# Shaping a nanobody against Na(+)-translocating NADH-quinone reductase subunit B

The target, subunit B from Paraglaciecola (possibly a single domain of it): MFTYELQSVTTQKPDIEVVTVESHEMSLYILRLTIASRKGVVFDKQTKRPAVFRSTEHIREVLSECNVAYAELIHLSPYDEMIGNGKSERAMVLPLFI

The starting nanobody: QVQLVESGGALVQPGGSLRLSCAASGFISSSDFMSWYRQAPGKEREWVAAISGRSGSTSYEDSVKGRFTISRDDARNTVYLQMNSLKPEDTAVYYCARTRNPLFGGDIYWGQGTQVTVSS

Predicted structure:
Amino acid sequence: MFTYELQSVTTQKPDIEVVTVESHEMSLYILRLTIASRKGVVFDKQTKRPAVFRSTEHIREVLSECNVAYAELIHLSPYDEMIGNGKSERAMVLPLFI
Amino acid sequence: QVQLVESGGALVQPGGSLRLSCAASGFISSSDFMSWYRQAPGKEREWVAAISGRSGSTSYEDSVKGRFTISRDDARNTVYLQMNSLKPEDTAVYYCARTRNPLFGGDIYWGQGTQVTVSS
Repeated sequence: MFTYELQSVTTQKPDIEVVTVESHEMSLYILRLTIASRKGVVFDKQTKRPAVFRSTEHIREVLSECNVAYAELIHLSPYDEMIGNGKSERAMVLPLFI
Repeated sequence: QVQLVESGGALVQPGGSLRLSCAASGFISSSDFMSWYRQAPGKEREWVAAISGRSGSTSYEDSVKGRFTISRDDARNTVYLQMNSLKPEDTAVYYCARTRNPLFGGDIYWGQGTQVTVSS
């Protein structure tokens, strides 16, 4: 699995095929990008952990100068995770633009 | 103003193949993504595939991965979708789209669509 350093993304402004925003409880978002057919998590170099965003608007600002082909929001419910429901690993995938 | 015209839609049997074309009237920048979407009756328009102008990298929605191939010919200003192993579930109007930055809205330019029907 690839990682993408947050500052490098904002500086290099790559073409992004898919933006995948993972929504977790308490309005915490994890950002995954598919760049050159390689899916990876956006990583914060200073904390050495996945970058955490508090809103989709912040994600839009961060990616504002990148070309993006498609964006999606994925919700993972705690209930689905607890029972291992096969239909729910990506229980809801919604377009994140328009 | 860019105009996109799709062609190649037809009635085919399950397991068949089709190749869709999307001709652009204006220059397709290397910085633009070209995409295919589809809309089945009673459903919302869904993203199917995209191809980057700079890298040529491709991405596909899971249900078509391994069966559909997007490509582009910049000299002819044309984007293609090769569809193999077609299933009844693939029945839809297929739209070509040019996208630049959809995260800010309004940067998706649509063609008029071409009908694909997969039926016995």

Numbering runs sequentially along each chain and follows no antibody scheme. Every structure and binding outcome here comes from computation rather than measurement.

The site centres on target residues Arg60 to Ala71, which run from a helix through a loop into a strand, flanked by Asp15 to Val19 and Leu96 to Ile98. Of the binder's three recognition loops, CDR1 lays Phe33 across the site, CDR2 pairs Arg54 with target Asp15, and CDR3 follows the central stretch. In the binder's framework, Trp47 rests against target Val18 and Tyr70.

## 1. Ser55Thr and Gly105Pro

Neither Ser55 in CDR2 nor Gly105 in CDR3 holds a steady target contact. After Ser55Thr and Gly105Pro, predicted binding improves, and both changes enter the running best.

Thr55 still has no lasting contact, Pro105 brushes target Phe97, and binder Ser57 and Arg100 gain hydrogen bonds to target Glu17 and Ser64, respectively. Proline may stiffen CDR3 usefully, but this step cannot separate the two changes.

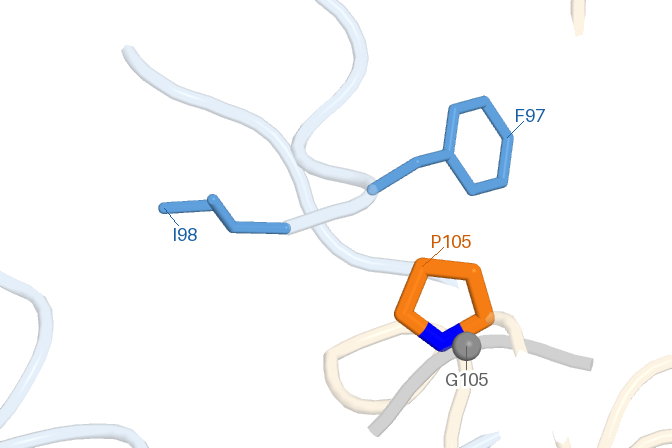
Gly105Pro near target Phe97 and Ile98, with the old residue gray, the new one orange and the target's residues blue. In every panel, a dashed line is a polar contact in that particular model; the discussion ignores those that don't recur across predictions.

## 2. Asn101Gly

Asn101 in CDR3 hydrogen-bonds to the target backbone at Leu63 and Cys66 and leans on Val68. Asn101Gly pushes predicted binding downward.

Glycine makes backbone bonds to target Asn67 and Val68, but the side-chain bonds vanish and binder Arg100 loses its hydrogen bonds too. The asparagine probably holds this stretch in register.

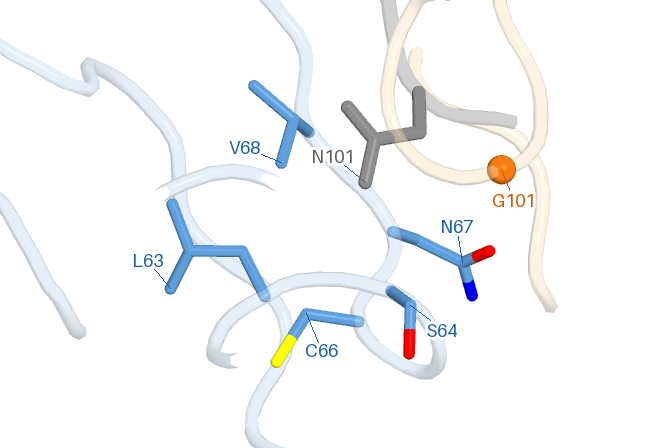
Asn101Gly beside target Leu63, Cys66, Asn67 and Val68.

## 3. Ser35Val and Leu103Trp

Ser35 in CDR1 grazes target Ala69, while Leu103 in CDR3 nestles among target Arg60, Leu63 and Ala71. Carrying Ser35Val and Leu103Trp, the binder forms a modelled interaction far weaker than that of the running best.

Val35 still grazes Ala69, but Trp103 moves to target Ile98, and binder Asn101 loses its hydrogen bonds. The indole may be too large for leucine's niche, though valine could share the blame.

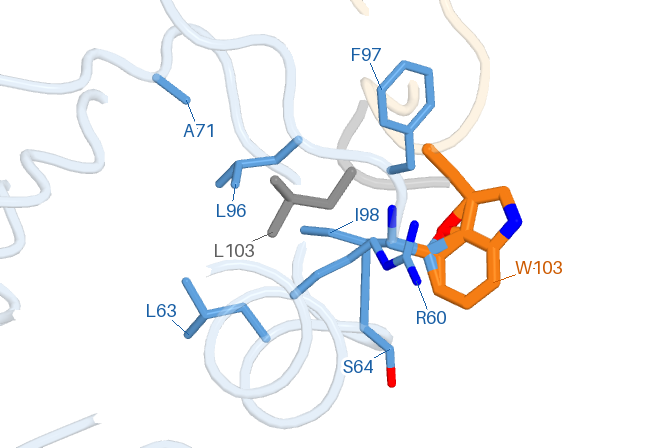
Leu103Trp with target Arg60, Leu63, Ala71 and Ile98.

## 4. Pro105Asp

Binder Pro105 lightly touches target Phe97. With Pro105Asp, the binder is predicted to be looser than the running best.

Aspartate keeps that touch, while the bond from binder Ser57 to target Glu17 disappears. Losing proline's rigidity and placing a charge beside an aromatic ring are both plausible costs.

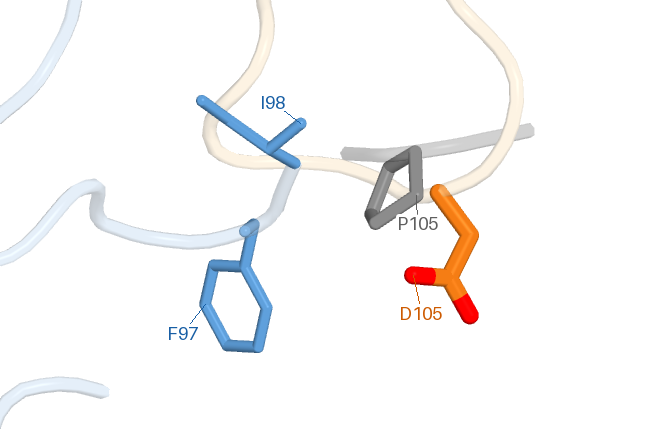
Pro105Asp near target Phe97 and Ile98.

## 5. Ile108Glu

Ile108 in CDR3 meets target Phe97 in the starting design but has no steady contact in the running best. Ile108Glu is a setback for computed binding.

Glutamate finds no partner, and binder Arg100 loses its bond to target Ser64. The effect may be indirect, since contacts at position 108 do not explain it.

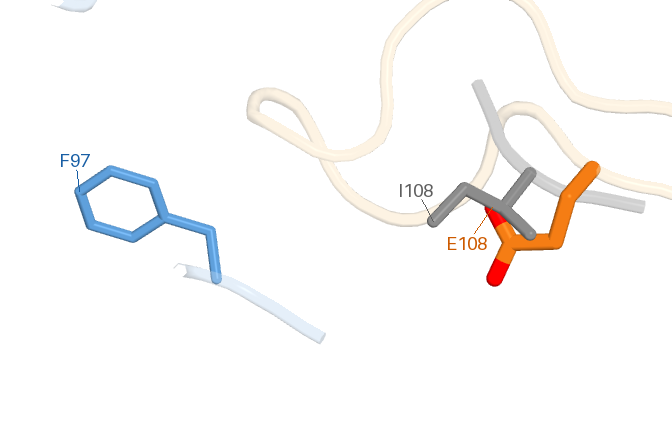
Ile108Glu with target Phe97.

## 6. Leu103Tyr

Binder Leu103 sits against target Arg60, Leu63 and Ala71, its backbone hydrogen-bonded to Arg60. After Leu103Tyr, predicted binding deteriorates sharply.

The variant cannot be placed reliably, so its contacts are unknown. As with tryptophan, a large aromatic side chain seems ill suited to this space.

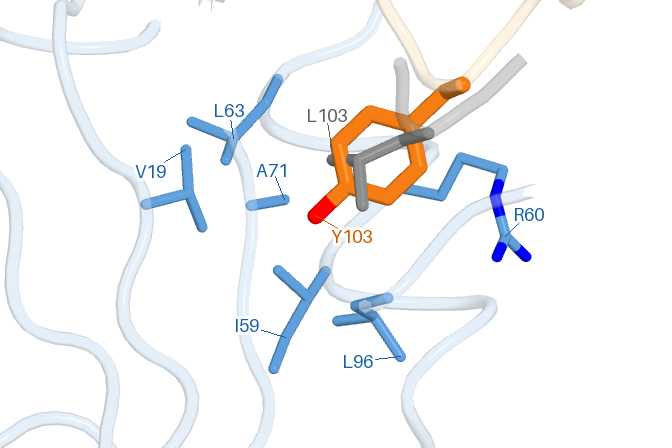
Leu103Tyr among target Val19, Arg60, Leu63 and Ala71.

## 7. Phe33Gln

Phe33 in CDR1 bridges two target segments, Asp15 to Glu17 and Asn67 to Ala69. Phe33Gln pushes modelled binding far downward.

No trustworthy arrangement of the complex emerges. A flexible polar amide probably cannot replace the broad ring that covers both segments.

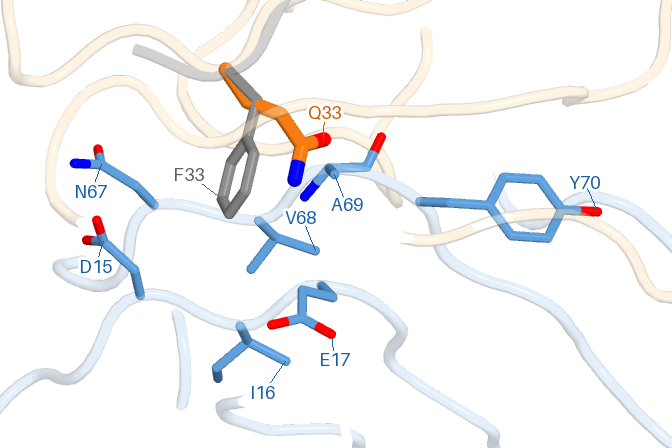
Phe33Gln, laid onto the earlier design's pose, with target Asp15 to Glu17 and Asn67 to Tyr70.

## 8. Thr99Val

Thr99 in CDR3 only skims target Val68 and Ala69. Carrying Thr99Val, the binder forms a predicted interaction stronger than that of the running best, and the change is kept.

The contacts stay the same and offer no explanation. Valine swaps a hydroxyl for a methyl at similar size, which may suit these nonpolar neighbours.

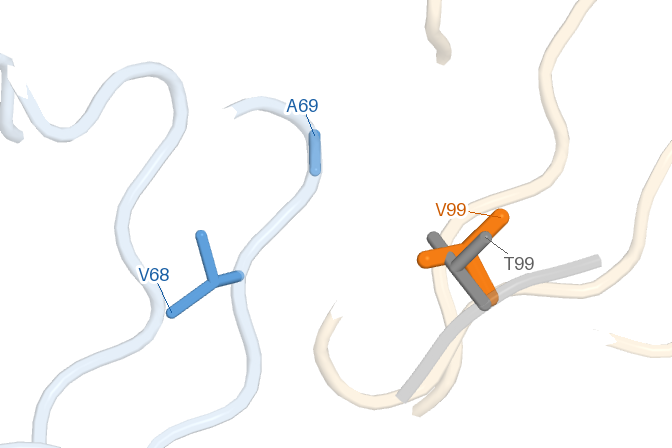
Thr99Val beside target Val68 and Ala69.

## 9. Pro102Ala

Pro102 in CDR3 lies against target Val68, Ala69 and Tyr70. With Pro102Ala, the binder is expected to be tighter, and it becomes the running best.

Ala102 still meets Val68 and Tyr70 and adds a backbone-to-backbone hydrogen bond with Val68, while binder Pro105 settles onto target Phe97. Proline lacks a backbone NH, so supplying that donor is a likely source of the gain.

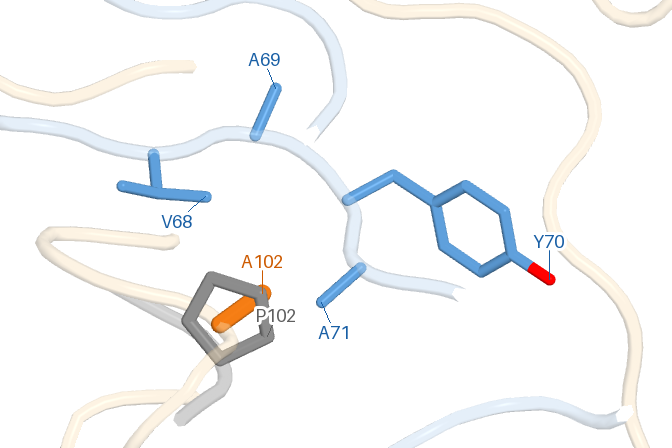
Pro102Ala along target Val68 to Ala71.

## 10. Phe33Ile and Phe104Tyr

Binder Phe33 spans its two target segments, and Phe104 in CDR3 rests on target Arg60 and Ser64. Introduced together, Phe33Ile and Phe104Tyr are a major setback for predicted binding.

Tyr104 keeps its packing and adds a bond to the Arg60 backbone, but Ile33 no longer reaches target Asp15 to Glu17. That broken bridge is the likelier cause, although neither change is tested alone.

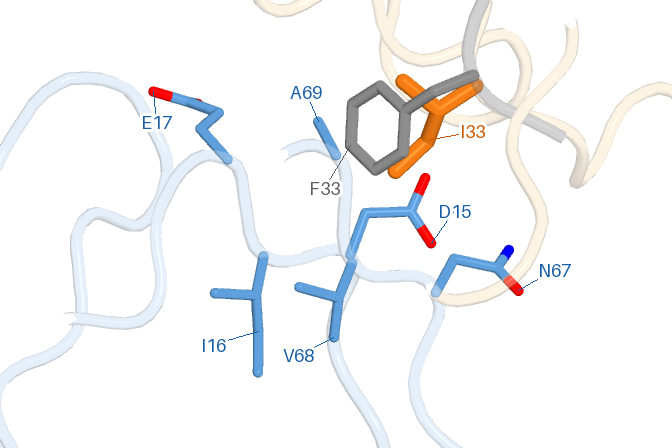
Phe33Ile with target Asp15 to Glu17 and Asn67 to Ala69.

## 11. Asn101Asp

The amide of binder Asn101 bonds to the target backbone at Leu63 and Cys66. After Asn101Asp, computed binding deteriorates greatly.

Asp101 makes only glancing contacts, and binder Leu103 loses its packing against target Arg60 and Ala71. Aspartate has asparagine's shape but cannot donate hydrogen bonds to backbone carbonyls, which suggests that the donor is what matters.

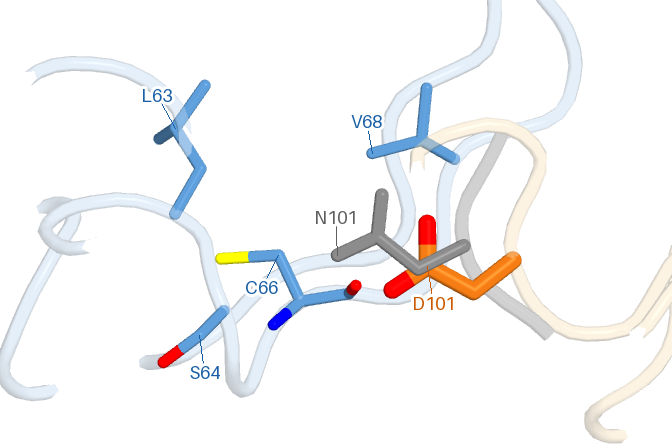
Asn101Asp beside target Leu63, Ser64, Cys66 and Val68.

## 12. Phe33Lys and Arg100Phe

Binder Phe33 covers both target segments, while Arg100 in CDR3 bonds to the target backbone at Ser64 and Val68. Phe33Lys with Arg100Phe pushes predicted binding steeply downward.

Lys33 forms a salt bridge with target Asp15 but leaves Ile16 and Glu17. Phe100 gains contact with target Glu65 and Asn67 but drops the Ser64 bond. The new contacts apparently cannot repay the losses, and either change may be responsible.

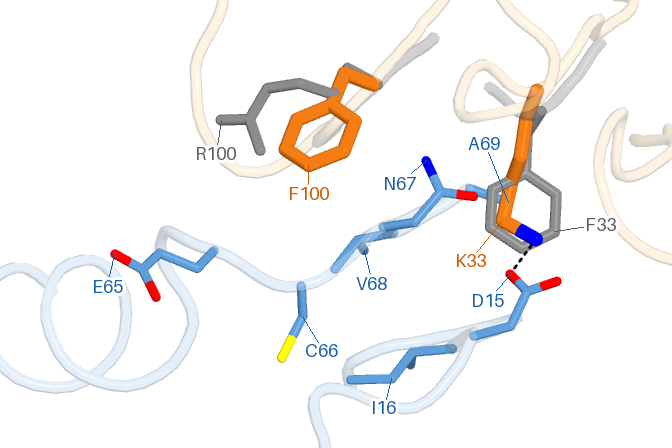
Phe33Lys and Arg100Phe with target Asp15, Ile16 and Glu65 to Ala69.

## 13. Ser35Asp

Binder Ser35 just reaches target Ala69. Carrying Ser35Asp, the binder forms a modelled interaction weaker than that of the running best.

Aspartate makes the same faint contact, so the contacts reveal little. Partly burying an unpaired charge is one possible cost.

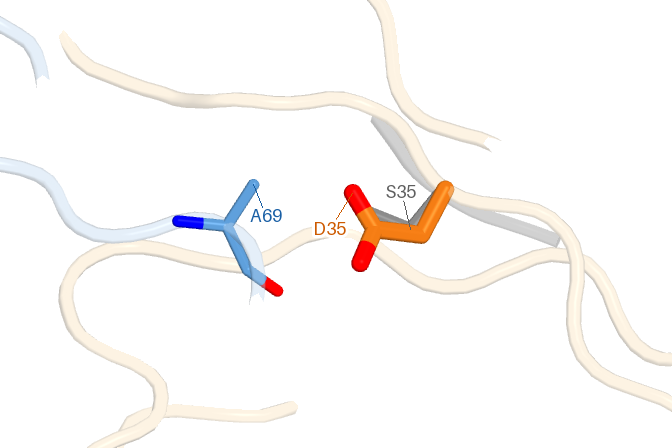
Ser35Asp near target Ala69.

## 14. Ala102Leu

Binder Ala102 touches target Val68 and Tyr70 and shares a backbone bond with Val68. With Ala102Leu, the binder is predicted to be looser than the running best.

Leucine keeps the bond and also reaches target Ala69 and Ala71. However, binder Leu103 loses Ala71, and both it and Pro105 lose target Phe97. The extra bulk probably displaces its neighbours.

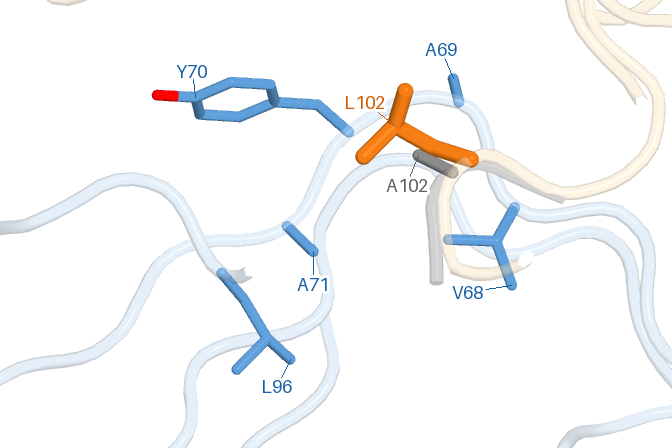
Ala102Leu with target Val68 to Ala71 and Leu96.

## 15. Arg54Leu and Phe104Leu

Binder Arg54 forms a salt bridge with target Asp15, and binder Phe104 covers target Arg60 and Ser64. Together, Arg54Leu and Phe104Leu are a large setback for computed binding.

Leu54 touches Asp15 without any polar bond, and Leu104 retains only a slight touch on Ser64. Either loss could account for the result.

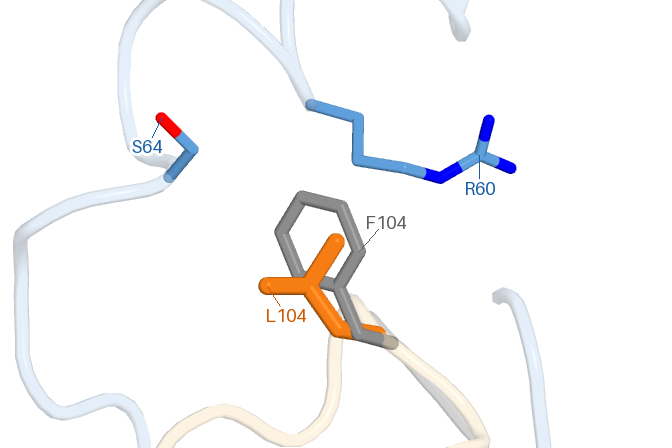
Phe104Leu beside target Arg60 and Ser64.

## 16. Asn101Leu

Binder Asn101 ties CDR3 to the backbone of target Leu63 and Cys66. After Asn101Leu, predicted binding deteriorates severely.

Leucine lies against target Ser64 and Val68 without those hydrogen bonds, and binder Phe104 slips off Ser64. Like glycine and aspartate, it lacks the side-chain donor this position appears to need.

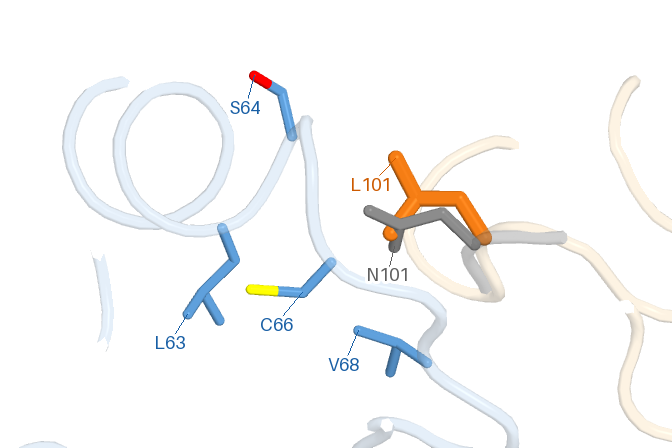
Asn101Leu among target Leu63, Ser64, Cys66 and Val68.

## 17. Arg54Gln

Arg54 in CDR2 lies against target Asp15 and pairs with its charge. Arg54Gln leaves predicted binding about where it was, and the running best keeps arginine.

Glutamine preserves the packing and replaces the salt bridge with a hydrogen bond. A neutral polar partner therefore seems sufficient for Asp15.

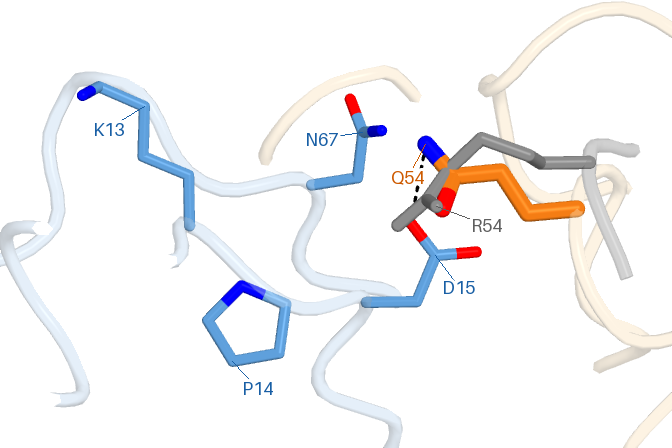
Arg54Gln near target Lys13, Pro14, Asp15 and Asn67.

## 18. Ser35Leu

Binder Ser35 makes only marginal contact with target Ala69. Carrying Ser35Leu, the binder forms a predicted interaction weaker than that of the running best.

Leucine now presses against Ala69, and binder Tyr37 against target Tyr70, so the contacts do not explain the decline. Taken with aspartate, leucine suggests that this position has little room beyond serine.

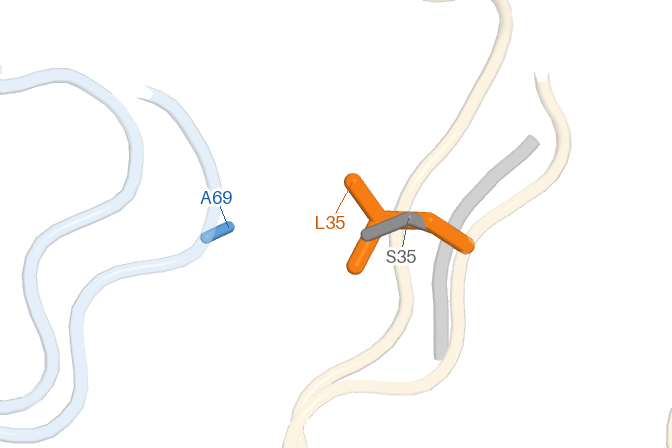
Ser35Leu beside target Ala69.

## The resulting design

The overall best design: QVQLVESGGALVQPGGSLRLSCAASGFISSSDFMSWYRQAPGKEREWVAAISGRTGSTSYEDSVKGRFTISRDDARNTVYLQMNSLKPEDTAVYYCARVRNALFPGDIYWGQGTQVTVSS

It carries Ser55Thr, Thr99Val, Pro102Ala and Gly105Pro. Its interface is modelled with confidence, and its predicted binding is far better than that of the starting nanobody.

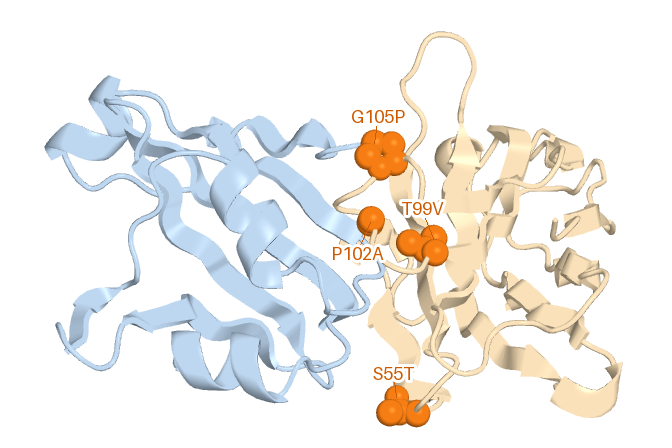
The whole final complex, with the target pale blue, the binder pale orange and the side chains that differ from the start as orange spheres.

## What this target wants from a binder

The predictions favor a CDR3 that hydrogen-bonds to the target backbone between Leu63 and Val68. On the binder, that means Arg100, the amide of Asn101, and a small residue with a free backbone NH at 102, where alanine outperforms proline and leucine. Glycine, aspartate and leucine are all best avoided at 101.

Around those bonds, the predictions favor well-fitted nonpolar side chains on the binder: Phe33 bridging two target segments, leucine rather than a large aromatic at 103, valine at 99, and proline over aspartate at 105. Phe104 is worth keeping, although it, like Arg100, is never changed alone. Binder position 54 does equally well with arginine or glutamine facing target Asp15.

The predictions disfavor acidic residues at binder positions 35, 101, 105 and 108, loss of the ring at 33, and added bulk at 35 or 102, even when that bulk brings more contact with the target.